Editing a minibinder against a phage portal protein

The starting design is a 63-residue minibinder that lays two helices against a phage portal protein from Eubacteriales. All structures and outcomes here come from computer prediction, and none has been confirmed by experiment.

Target sequence: MNLQAFMVQNQRATETVKRIISDRFKNEKGEIEAFELRGITTKEEMKIRKSCMVEVAIKKGVKVKQLDQEAFMLKMATACVVYPDLKSEELQNYFGVRGEEDTLLELLSAPGEYQELLSAMQELNGYSKDMNQLKEEAKN

Starting design: VTKEELEEFKRRRAERRKRIKEDKEIFRERLFGENGELLSPEQRERYMQFFQYLTQMELAFDQ

Folding the sequences together gives this model.
């Protein structure tokens, strides 16, 4: 029995991965400034998912809980960003917003840039399996 | 960033652009092709949602 094989830490949640999200962001030397992203833990994902459940009326007097996919993806992406620091008062003041999520949306106000971050977040956290299954199903 | 990181970014974007087009065609053919009538209502709804999502991604890609 080798329980020591399981006594390891999740490096993806504590270490960052450098990713270029857009070539618009440049440092003083004109060099492209990349984002730094981290992986999301299972506990974090569960909390975020729970916070994005909304009640939707399907019939008179009958409600079900559904996941707000857009809110979920935004909160997941926001949680992944370590750099730039979305909590920065300086950054939030620059964009005239409060909160990390609104700061992120202002920072990546071009939809293609936001899509690039979502893609990087999904790749880092291994969220490609359901899409591949659906594609294979559609090819049927 | 290094030159290698920039090239990886460009390669990843090119690959994503190609995949979006290919995926969109898969769902377009399934939804609107000869066998579209065979889809259950649930399948049609899911495939339509994905087709619309991929269309939005394609339109916004270079934004």

In the binder's first helix, Phe9 rests on target Ile20 and Ile21, while Arg12, Arg13 and Arg16 form salt bridges with target Glu116. Farther along, Phe27 joins Tyr47 and Phe50 of the second helix around target Leu134. Each mutant is made from the best design so far, called the template, and compared with it.

With L6V+R12M+R13K+R19E, predicted affinity decreases. In the template, Arg12 pairs with target Glu116 and Glu123, which neutral methionine cannot do. That loss may matter, but the mutant cannot be placed reliably, and the four edits cannot be separated.

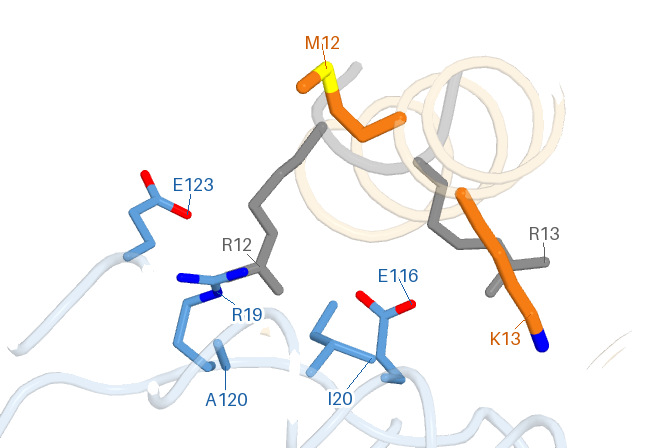
R12M and R13K near target Glu116 and Glu123, with old side chains gray, new ones orange and target residues blue. In every panel, a dashed line is a polar contact in that particular model; the text follows the consensus of the predictions, so the two can differ.

F9M scores below the template. It removes a ring that lies against target Ile20, Ile21 and Glu116. No dependable binding arrangement emerges, so what methionine does in its place is unknown.

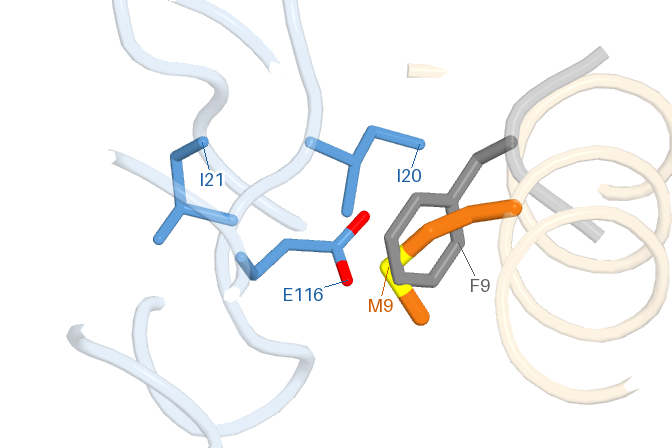
F9M beside target Ile20, Ile21 and Glu116.

With E5I+L6S+F50W+Y53W, the modelled interface improves greatly, and this mutant becomes the template. The binder shifts on the target. Whereas Tyr53 has no steady partner, Trp53 lies against target Phe72, Met73, Met121 and Tyr127 and hydrogen-bonds to target Gln122. Trp50 keeps phenylalanine's contacts with target Met131 and Leu134 and adds target Tyr127 and Asp130.

In the first helix, Ile5 trades a salt bridge with target Lys18 for contact with target Ile32, and Ser6 replaces a loosely engaged leucine with a hydrogen bond to target Asp23. Tryptophan's broad ring and hydrogen-bond donor plausibly suit a mostly nonpolar patch with a polar edge, although no single edit can claim the gain.

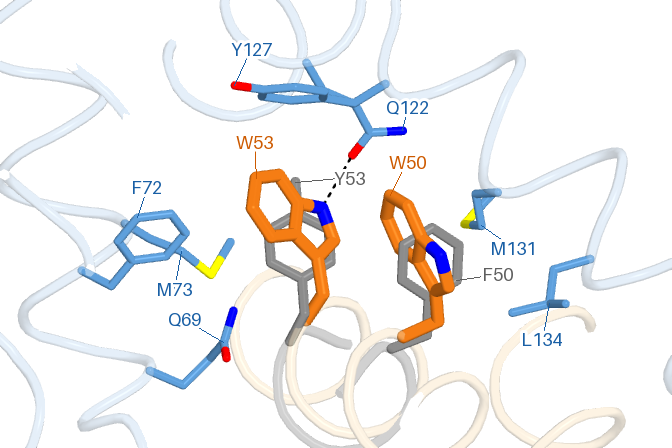
Y53W and F50W among target Phe72, Met73, Gln122, Tyr127 and Met131, with the old binder laid onto the new pose.

R12N+R13F+M57E+A60L is far inferior by the score. Positions 12 and 13 lose their salt bridges to target Glu116. Glu57 only grazes the surface where Met57 fits against target Met73, Leu118 and Ser119, while Leu60 keeps alanine's partners. Both the lost charge pairing and a new charge beside nonpolar residues could contribute.

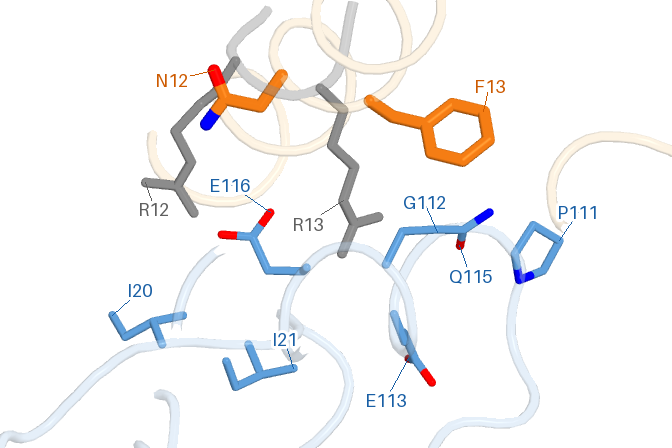
R13F and R12N near target Ile21, Gly112 and Glu116.

For D23M+Y47I+W53T+M57Y, predicted affinity is much lower. The mutant's position is uncertain, leaving only the old contacts as clues. Methionine cannot keep the salt bridge from binder Asp23 to target Lys135, and threonine is probably too small to cover the patch under Trp53.

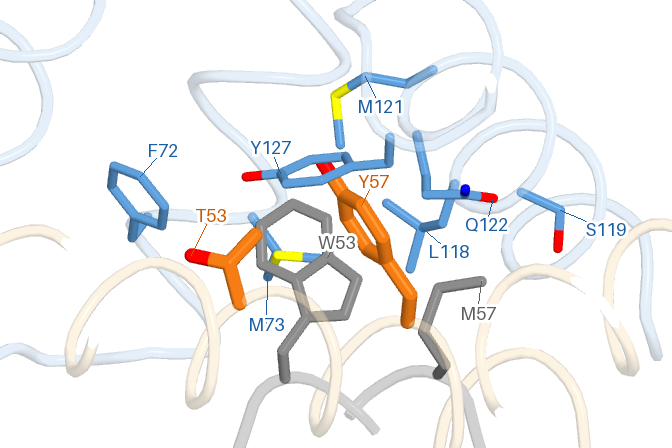
W53T and M57Y near target Phe72, Met73, Leu118 and Tyr127.

Q49S scores below the template. Neither side chain holds a steady contact with the target. The salt bridge from Arg13 to target Glu116 disappears elsewhere, but nothing at the edited site explains the result.

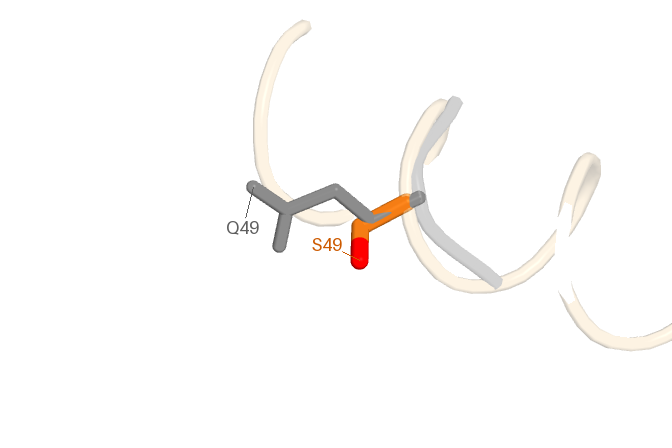
Q49S, with no target residue near enough to draw.

With Q56V, predicted affinity increases, and the edit enters the template. Valine touches the same target residues as glutamine: Gln69, Glu70 and Met73. A compact nonpolar side chain may settle there with less loss of freedom than a flexible amide, though the contacts alone do not show why it helps.

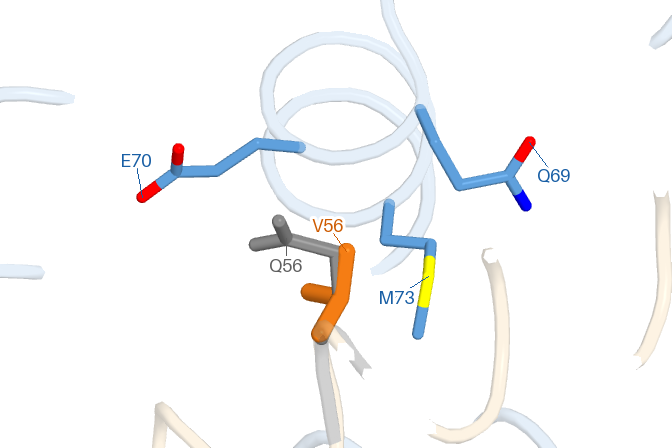
Q56V beside target Gln69, Glu70 and Met73.

Q63N leaves the score about level and is not kept. At the binder's C-terminus, asparagine retains contact with target Tyr114 and adds hydrogen bonds to the backbone of target Leu105 and Leu108. Bonds at an exposed chain end may do little more than replace bonds to water.

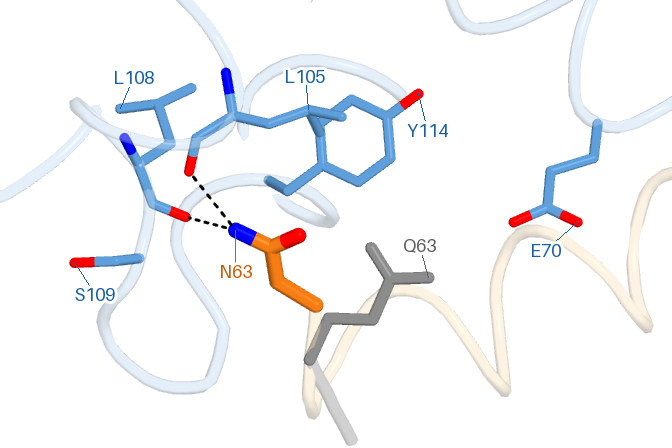
Q63N near target Leu105, Leu108 and Tyr114.

With A60Y, the modelled interface deteriorates sharply. Alanine sits against target Tyr114 and Gln115; tyrosine gains a hydrogen bond to target Glu70 but loses the Gln115 contact. Binder Arg13 also loses its bonds to target Ile21 and Glu116. The bulky ring may disturb how both helices sit, outweighing its new bond.

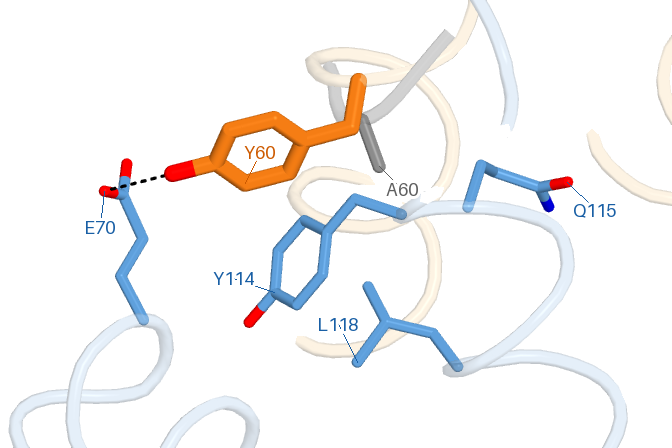
A60Y among target Glu70, Tyr114 and Gln115.

F9M, made on the current template, scores above it and is carried forward. Methionine keeps the ring's contacts with target Ile20 and Ser22 and gives up those with target Ile21 and Glu116, while binder Arg16 gains contact with target Gln115. The same edit lowers predicted affinity in the starting design, so its value seems to depend on context, perhaps on the binder's shifted position.

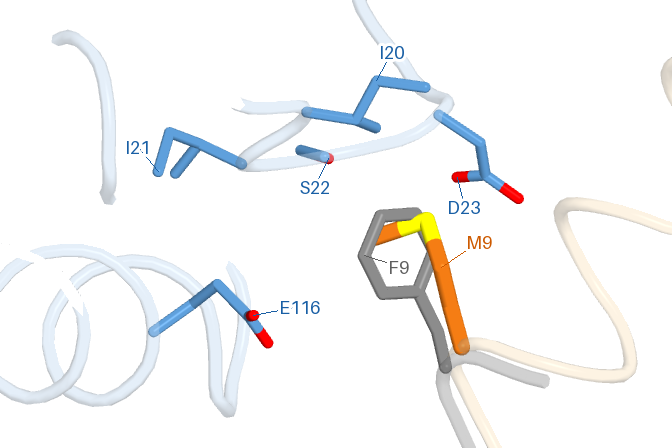
F9M beside target Ile20, Ile21, Ser22 and Glu116.

I5W is inferior by the score. Tryptophan keeps the contact with target Ile32 and reaches target Ile20 and Asp23, but binder Thr2, Met9 and Ser6 lose their respective packing against those same residues. The larger side chain appears to displace its neighbours.

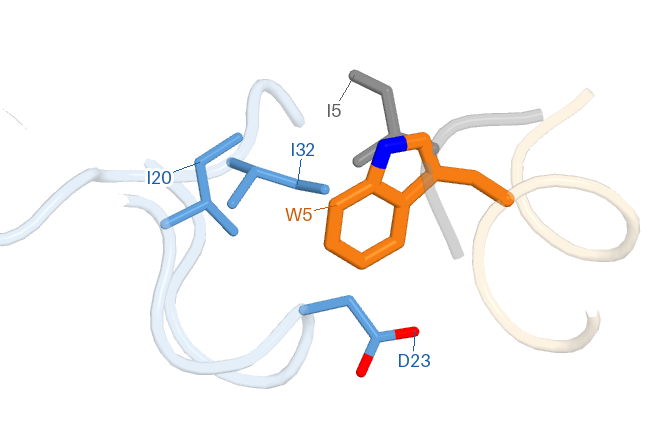
I5W near target Ile20, Asp23 and Ile32.

Q49S, repeated on this template, leaves predicted affinity essentially unchanged and is not retained. Glutamine and serine each merely brush target Gln69, consistent with a position at the edge of the interface.

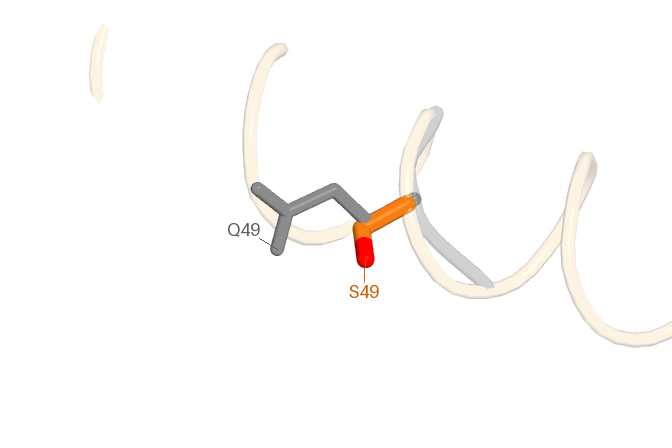
Q49S, shown without target residues because none is close enough.

M9Y+R16A+R17G+L54F scores far below the template. Tyr9 gains a hydrogen bond to the backbone of target Ile21, and Phe54 meets target Met131 as leucine does. Ala16, however, loses arginine's salt bridge to target Glu116 and hydrogen bond to target Ser119. Gly17 may also loosen the helix, so more than one cause is plausible.

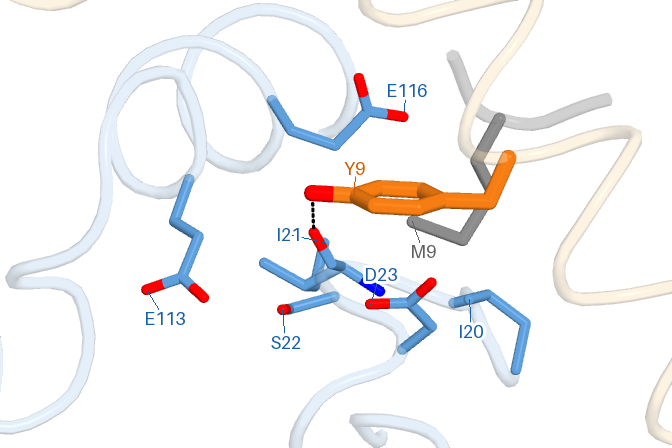
M9Y among target Ile21, Ser22, Asp23 and Glu116.

With R16M alone, predicted affinity decreases steeply. Methionine still touches target Gln115 but makes neither the salt bridge to target Glu116 nor the hydrogen bond to target Ser119. In the second helix, Met57 and Phe61 also lose backbone hydrogen bonds to the target. This single edit suggests that position 16 needs arginine's charged tip as well as its length.

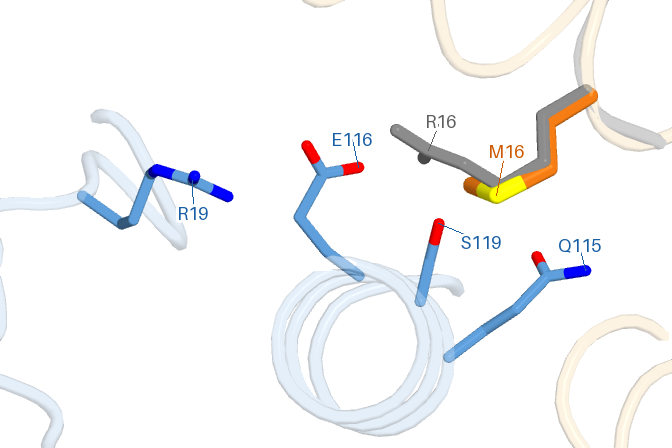
R16M near target Gln115, Glu116 and Ser119.

For I5E+W50F+W53F+V56Q, the modelled interface deteriorates greatly. Glu5 loses target Ile32, and Phe50 no longer reaches target Tyr127. Phe53 picks up target Met131 but loses target Phe72, Met121 and the hydrogen bond to Gln122. Smaller rings seem to cover this patch less well, although the mutant also undoes the favorable Q56V edit.

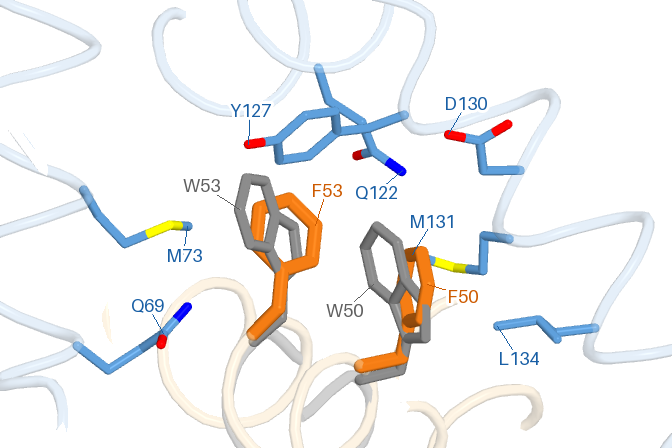
W53F and W50F near target Met73, Gln122, Tyr127 and Met131.

R16Y+I26E+Y47V+A60Q gives much lower predicted affinity. No trustworthy placement is found, so the new contacts are unknown. Losing Arg16 is a likely contributor, given R16M, but the edits also replace Ile26 beside target Lys135 and Lys139, Tyr47 beside target Leu134, and the small Ala60.

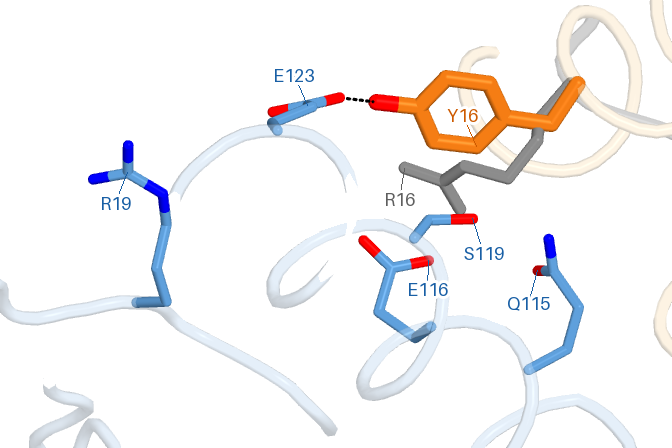
R16Y near target Gln115, Glu116 and Ser119.

Y47M scores about the same as the template, which keeps tyrosine. Both side chains lie against target Leu134 and Ala138, suggesting that nonpolar contact matters more here than an aromatic ring.

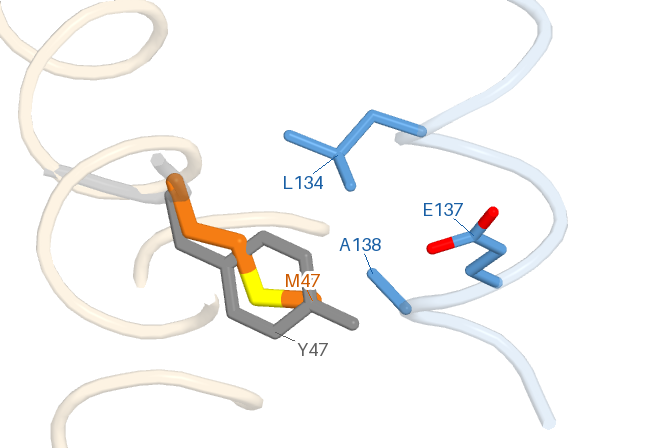
Y47M beside target Leu134, Glu137 and Ala138.

With S6L+R44F+W50F+F61M, predicted affinity is lower. Leu6 loses the hydrogen bond to target Asp23, Phe50 again loses target Tyr127, and Met61 gives up target Pro111 and Gly112. Position 44 has no steady partner before or after. Any of these losses could contribute.

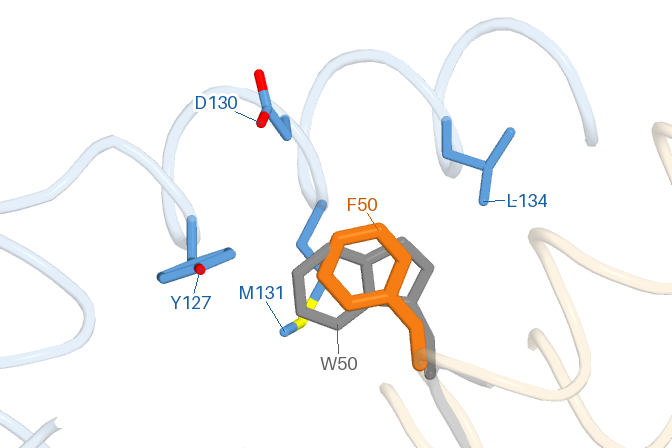
W50F among target Tyr127, Asp130, Met131 and Leu134.

The best design is therefore E5I+L6S+F9M+F50W+Y53W+Q56V. It scores far above the starting design, and its interface is predicted with confidence.

Final design: VTKEISEEMKRRRAERRKRIKEDKEIFRERLFGENGELLSPEQRERYMQWFQWLTVMELAFDQ

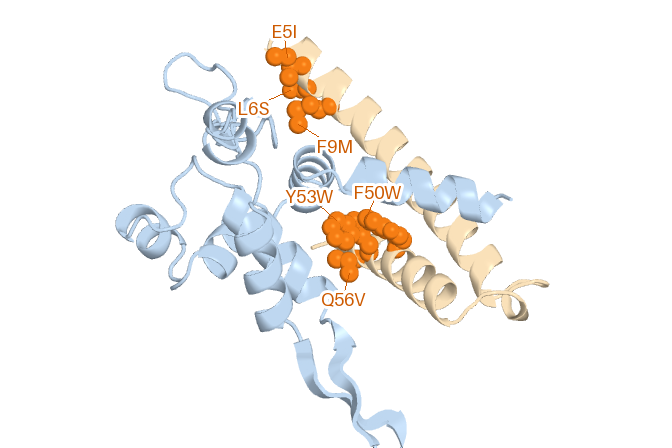
The final complex, with the target pale blue, the binder pale orange and side chains that differ from the start as orange spheres.

Against this target, the predictions favor broad aromatic side chains on the second helix: Trp53 against target Phe72, Met73, Met121 and Gln122, and Trp50 against target Tyr127, Met131 and Leu134, although neither is tested alone. On the first helix they favor arginines facing target Glu116, with the clearest evidence for Arg16 and support from combined edits for Arg12 and Arg13.

Around these anchors, the predictions prefer modest side chains: Val56 by target Met73, Ala60 by target Tyr114, Ile5 by target Ile32 and, in the shifted arrangement, Met9 by target Ile20. Ser6, Met57 and Phe61 appear worth keeping on less direct evidence, and position 47 accepts tyrosine or methionine. The changes to avoid are removing the charge at position 16, placing bulky rings at 5 or 60 and, probably, shrinking the tryptophans.